Interviewer: The target is galectin from Musca: MPPIAYTTNIVPNVLQKGDKIRIKGILDDNAQEFSINFVNEICKNPDFITYHFKWLLDERVIVENYKDNGSWVDHQEQDYDSLDGSIFELEFAFQDDVIDVYKIFDNKPNRITTYEPYFELSEIKAIQVWGDVKKISELTFKYA

The starting nanobody is: EVQLVESGGGLVQAGGSLRLSCVASGITIENLPLAWYRQPPGNERDWVATIKRSHTAYADSVKGRFTVSRDNAKNTLYLQMNSLEPEDTATYYCWDPKRRIWGQGTLVTVSS

The predicted pose of the binder on its target:
Amino acid sequence: MPPIAYTTNIVPNVLQKGDKIRIKGILDDNAQEFSINFVNEICKNPDFITYHFKWLLDERVIVENYKDNGSWVDHQEQDYDSLDGSIFELEFAFQDDVIDVYKIFDNKPNRITTYEPYFELSEIKAIQVWGDVKKISELTFKYA
Amino acid sequence: EVQLVESGGGLVQAGGSLRLSCVASGITIENLPLAWYRQPPGNERDWVATIKRSHTAYADSVKGRFTVSRDNAKNTLYLQMNSLEPEDTATYYCWDPKRRIWGQGTLVTVSS
């Protein structure tokens, strides 16, 4: 099992409607995939994950899911183009009923997907980055 | 008070069908994420199916055989179970993850 590429806590703050999290990172050479988890527990392998966002770059697919009591329960796929180059910049915008996900290119947001979370936003305690990520260059929390 | 009450369980032979119901009170289920879980005898609860506003999802072991749906007018969540197998024997629960409320469960026994 590969190690976590990056993780950071959200606590003691609590996510709510209007909050945004922007993540900018640099992928490994020949990266095939990476994922961002909004997890309900501060540990490497939590049993509860509110939102799992995975970008299968080689396959040009975005996978979304959540984890409930150790089980991945809501596998969703959608087609989406790969990245140009090795830099990703994503913004997660938290609403009451959905999490909107934007790809940022030239400082312009383009919506990738909208995910309906299974758990309350307040359950999210930390962020994990997994996969073919060399490093995280910027992480911004914008609290409303 | 929010309550979830399951019904429709019973004894059925392999290959048979059952429809489980989960009647909600104290909340309106329209557009809420809800799920079915099951607990086989002597085991932990396993996820079975989820229904959200715009889509449904199923455990691999039940895909193609089980269907989750809801009737907003009756405030009721359903699980239609077809082609039942003995390994489907379990107590089935409906689950409201946002309020962390379980129903009391309904027992399904599938005999060979």

Designer: All structures and binding outcomes here are computed predictions, not experimental measurements.

Interviewer: With each chain numbered sequentially, what do the binder mutations N31T in CDR1 and P97T in CDR3 do?

Designer: Neither original residue has reliable contacts, because the model cannot place the starting design with confidence. Predicted binding is weaker. The variant's placement is also uncertain, so contacts cannot explain why.

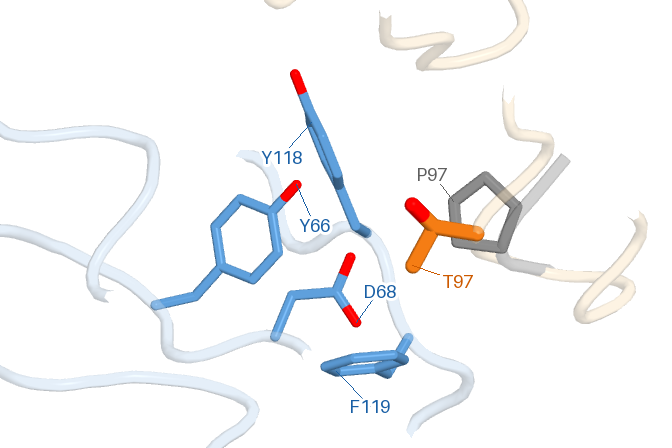
P97T is shown with target Y66, D68, Y118 and F119, with the old side chain gray, the new one orange and target residues blue. Throughout, dashed lines are the polar contacts of just the one model drawn; only those that persist from model to model count as bonds in the text.

Interviewer: What about T56L in CDR2 of the starting design?

Designer: T56 has no established partner. Predicted affinity is about the same, and the larger, hydrophobic leucine leaves the pose unresolved.

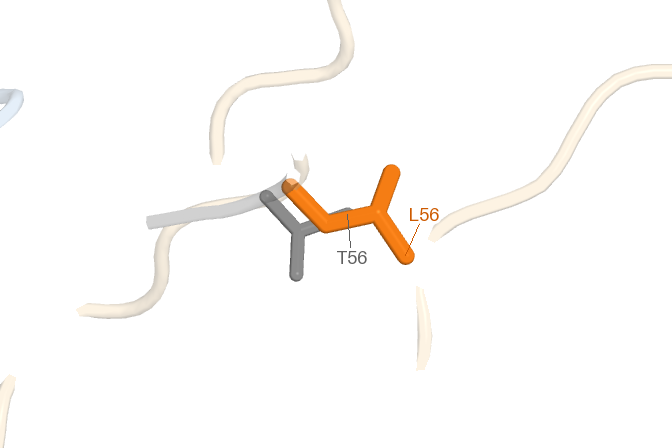
T56L is shown with no target residue close enough to draw.

Interviewer: And R53K, in the same loop?

Designer: The arginine's contacts are unknown. Predicted binding is essentially unchanged by this swap of positive residues, and placement stays uncertain.

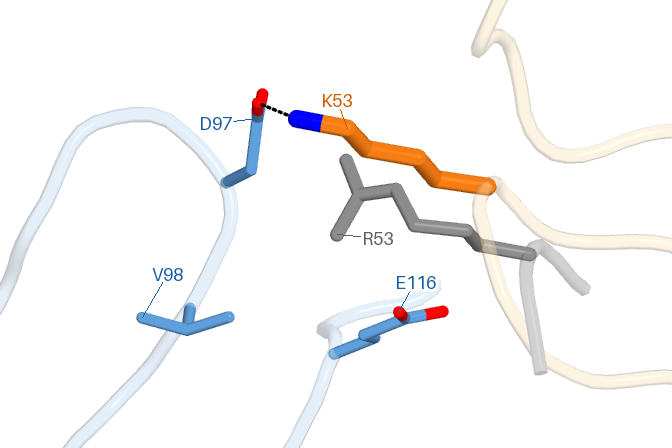
R53K is shown with target D97, V98 and E116.

Interviewer: How does K52Y, next door, fare?

Designer: K52 has no dependable contacts either. The variant is a poorer predicted binder, with no trustworthy pose to suggest a cause.

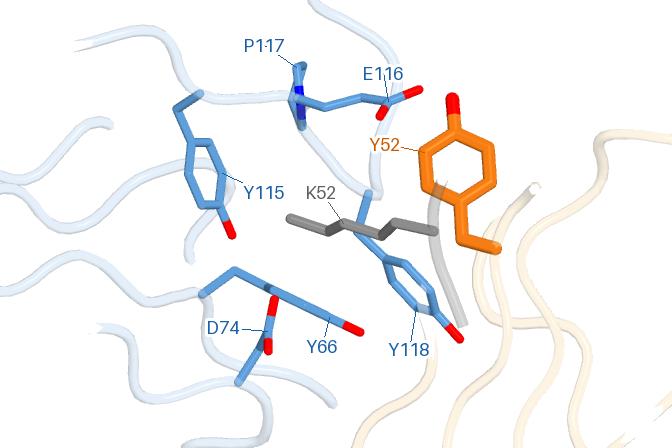
K52Y is shown with target Y66, D74, E116 and Y118.

Interviewer: What happens with T50Y in CDR2 plus P97Y?

Designer: What the threonine and proline touch is unclear. Predicted affinity is lower and the pose remains doubtful, so the start is still the best design so far.

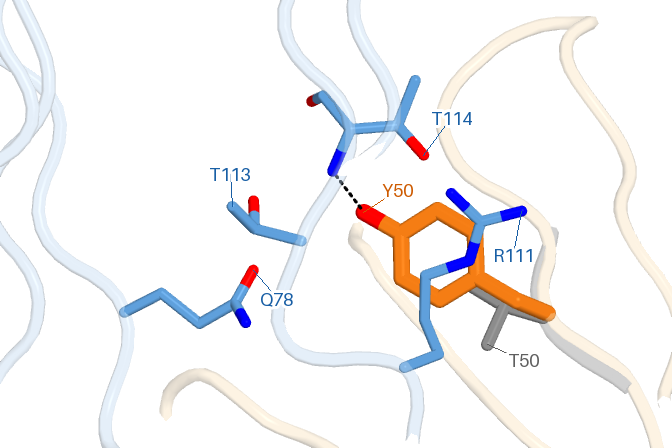
T50Y is shown with target Q78, R111, T113 and T114, with the old binder laid onto the new pose.

Interviewer: And K52F with A57N, both in CDR2?

Designer: Neither old residue has a known partner. Predicted binding is far stronger, and the nanobody now has a defined pose. F52 lies against target E116 and Y118, while N57 contacts target V73 and hydrogen-bonds to D74. Ring packing and a polar contact may together anchor the loop, though neither mutation is isolated. A ring at 52 is no guarantee, given the tyrosine result. This becomes the best design so far.

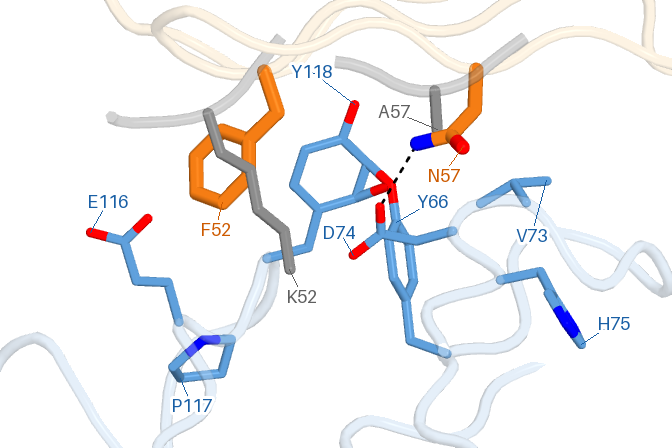
K52F and A57N are shown with target V73, D74, E116 and Y118.

Interviewer: Building on that, what do T50R and H55D do in CDR2?

Designer: T50 grazes target Y66, V73 and Y118, and H55 brushes target D74, Q76 and E116. The modelled interaction gets weaker. R50 forms a salt bridge with target D74 and hydrogen bonds to Y118 and the V73 backbone. However, D55 has no lasting contact, and binder N57 loses its packing against target V73. Arginine may crowd N57, or the acidic target surface may repel aspartate.

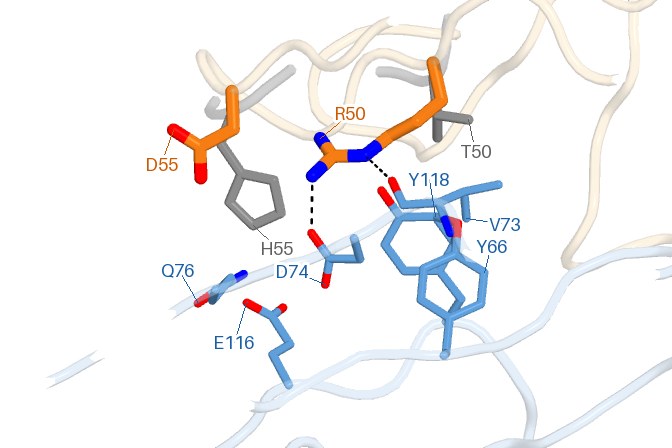
T50R and H55D are shown with target V73, D74, Q76, E116 and Y118.

Interviewer: What about F52K with R53K?

Designer: F52 rests against target E116 and Y118, and R53 packs against E116 and forms a salt bridge with it. By the model, this variant is far less likely to bind, and its pose becomes uncertain. Losing the ring's packing is a plausible cause, but R53K could also matter now that the arginine has a partner.

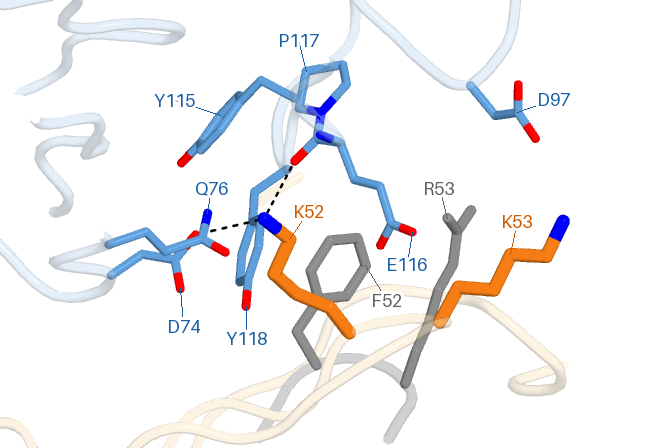
F52K and R53K are shown with target D74, D97, E116 and Y118.

Interviewer: And F52V together with R100Y in CDR3?

Designer: F52 has those same contacts, and R100 leans on target F48. Predicted affinity is much lower, with no reliable placement. Valine may be too short to replace the ring, although either mutation could be responsible.

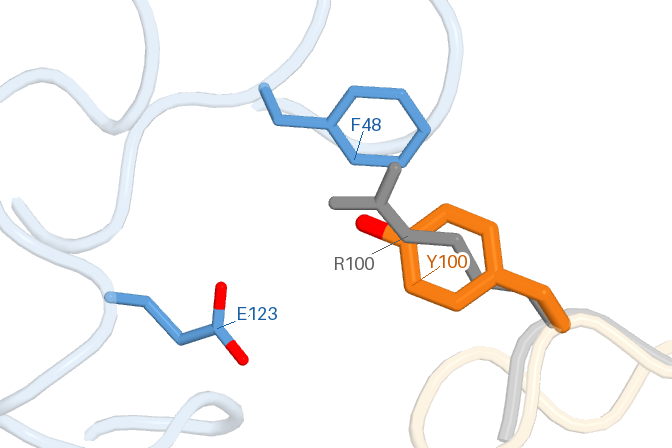
R100Y is shown with target F48 and E123, with the variant laid onto the earlier design's pose.

Interviewer: How does T50F fare with K98N in CDR3?

Designer: T50 lightly contacts target Y66, V73 and Y118, while K98 lies against target E120 in a salt bridge. This is a far poorer predicted binder, which the model cannot place securely. Phenylalanine may be too bulky, and asparagine lacks the charge for that bridge, but their effects cannot be separated.

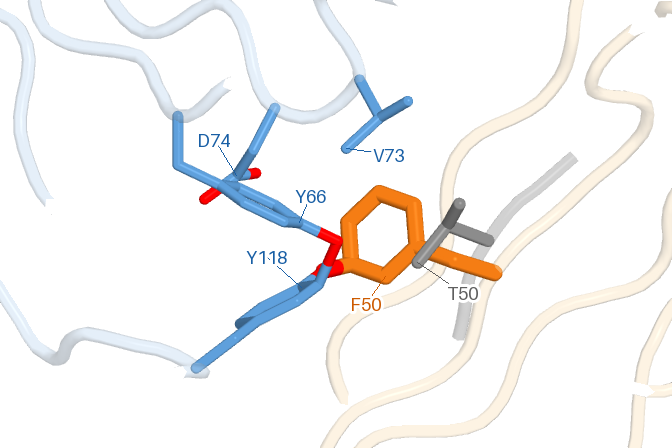
T50F is shown with target Y66, V73, D74 and Y118.

Interviewer: What does P33L in CDR1 do alone?

Designer: P33 sits against target Y118. Predicted binding is much weaker, and the defined pose disappears. Proline's compact ring and constrained backbone probably provide a fit that leucine cannot, despite being hydrophobic.

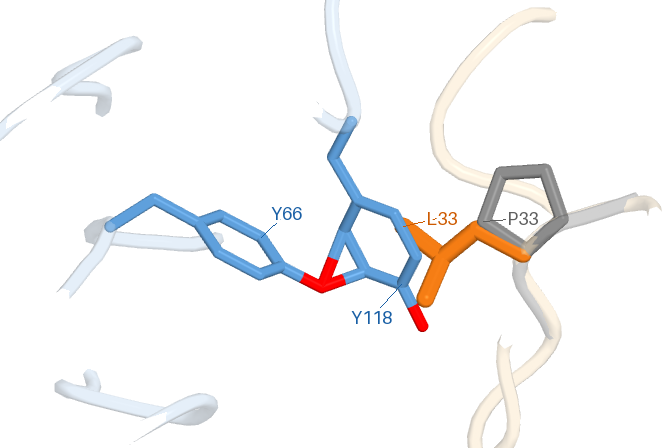
P33L is shown with target Y66 and Y118, with the variant laid onto the earlier design's pose.

Interviewer: And P33R with N57D?

Designer: P33 meets target Y118, while N57 touches target V73 and hydrogen-bonds to D74. The modelled interaction gets far weaker, leaving no dependable pose. Losing proline may suffice, as P33L suggests, and aspartate beside target D74 could add repulsion.

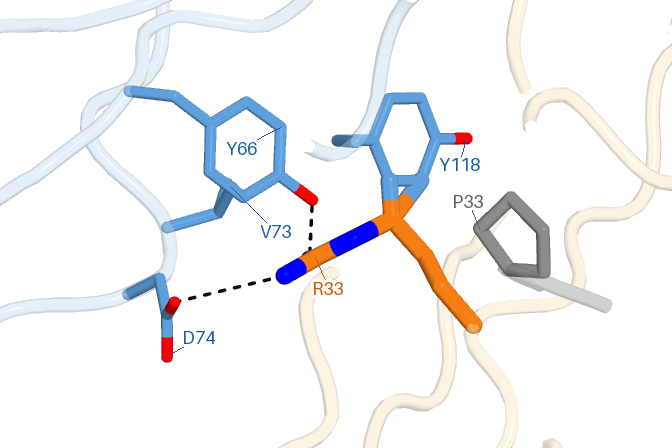
P33R is shown with target Y66, V73, D74 and Y118.

Interviewer: What happens with K98R?

Designer: K98 packs against target E120 and pairs with its charge. Predicted affinity is far higher. In place of that salt bridge, R98 hydrogen-bonds to the backbone of target Y118. Elsewhere, binder T50 gains packing against target V73, R53 a salt bridge with target D97, and N57 a hydrogen bond to target Y118. Arginine's longer reach and broad hydrogen-bonding tip may help seat the whole nanobody. This is now the best design so far.

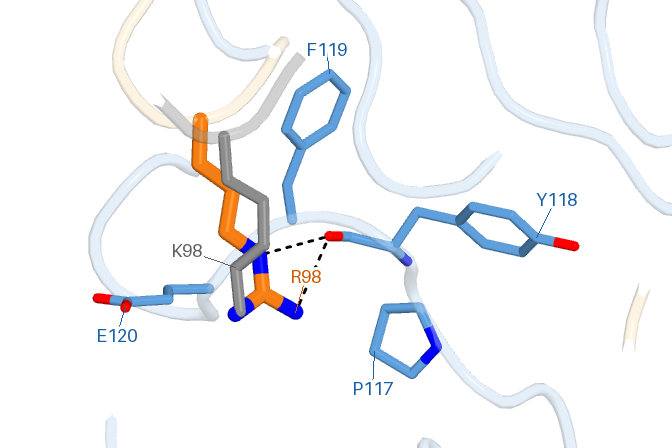
K98R is shown with target P117, Y118, F119 and E120.

Interviewer: From there, what about S54E and H55K in CDR2?

Designer: S54 has no persistent contact, and H55 skims target E116 and Y118. The variant is a better predicted binder. K55 forms a salt bridge with target D74, while E54 finds no regular partner. The new charge pair is a plausible reason, though neither mutation is tested alone. Both carry forward into the best design so far.

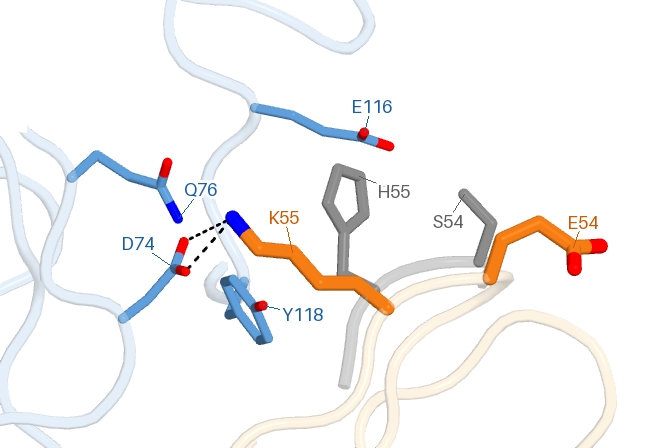
H55K and S54E are shown with target D74, Q76, E116 and Y118.

Interviewer: How do N57R and P97L fare?

Designer: N57 contacts target V73 and D74 and hydrogen-bonds to Y118, while P97 rests on target F119. Predicted binding is weaker. R57 keeps the packing but trades the hydrogen bond for a salt bridge with target D74. L97 touches target D68, Y118 and F119, and binder R100 gains a salt bridge with target E123. The lost hydrogen bond or proline's rigidity may be worth more than these additions.

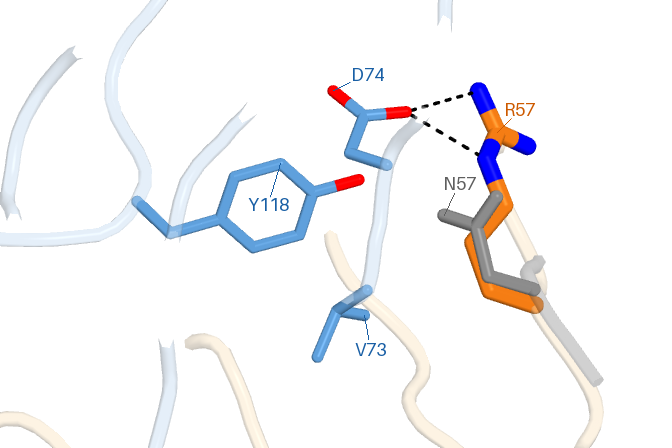
N57R is shown with target V73, D74 and Y118.

Interviewer: And A35S in CDR1 with F52R?

Designer: A35 just reaches target D68, and F52 lies against target E116 and Y118. Predicted affinity is far lower. Both replacements keep those contacts, and binder N57 gains hydrogen bonds to target D74 and the V73 backbone. However, binder Y37 loses its hydrogen bond to target D68, while T50 and R53 lose packing against target V73 and E116, respectively. The pair seems to disturb the fit beyond the mutated sites.

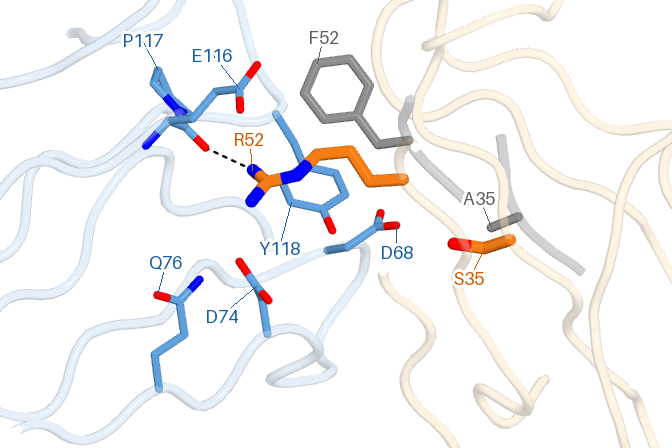
F52R and A35S are shown with target D68, D74, E116 and Y118.

Interviewer: Which design is best overall?

Designer: The one carrying K52F, S54E, H55K, A57N and K98R. It has a confidently modelled interface and is a far better predicted binder than the start: EVQLVESGGGLVQAGGSLRLSCVASGITIENLPLAWYRQPPGNERDWVATIFREKTNYADSVKGRFTVSRDNAKNTLYLQMNSLEPEDTATYYCWDPRRRIWGQGTLVTVSS

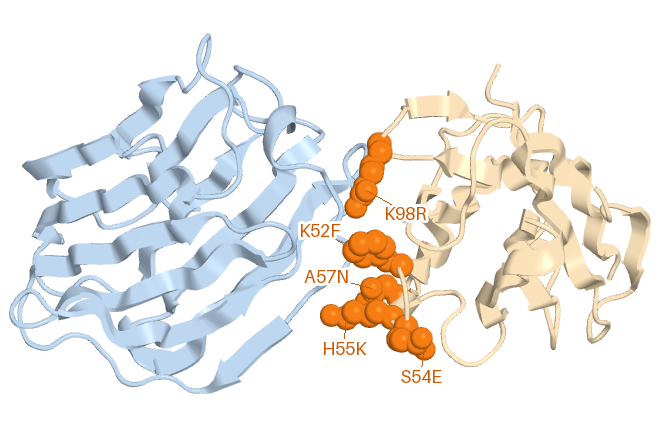
The whole final complex is shown with the target pale blue, the binder pale orange and side chains that differ from the start as orange spheres.

Interviewer: What does this target want from a binder?

Designer: The predictions favor close packing around target Y118, with polar and positive groups meeting the surrounding acids. On the binder, that means compact P33, small T50 and the nonpolar ring of F52, with N57 hydrogen-bonding to that tyrosine and R98 to its backbone. Binder R53 pairs with target D97 and E116, K55 with target D74, and R100 with target E41.

Binder Y37 and W95 hydrogen-bond to target D68, W95 and R100 cover target F48, and framework W47 covers target S71 and V73. No variant tests alternatives at 37, 47 or 95.

The predictions argue against replacing binder P33 and, on evidence from paired mutations, against replacing F52 or P97, enlarging T50, or putting aspartate at 55 or 57. Positive charge needs the right position: variants with arginine at 33, 50, 52 or 57 are all poorer predicted binders, even those that gain salt bridges.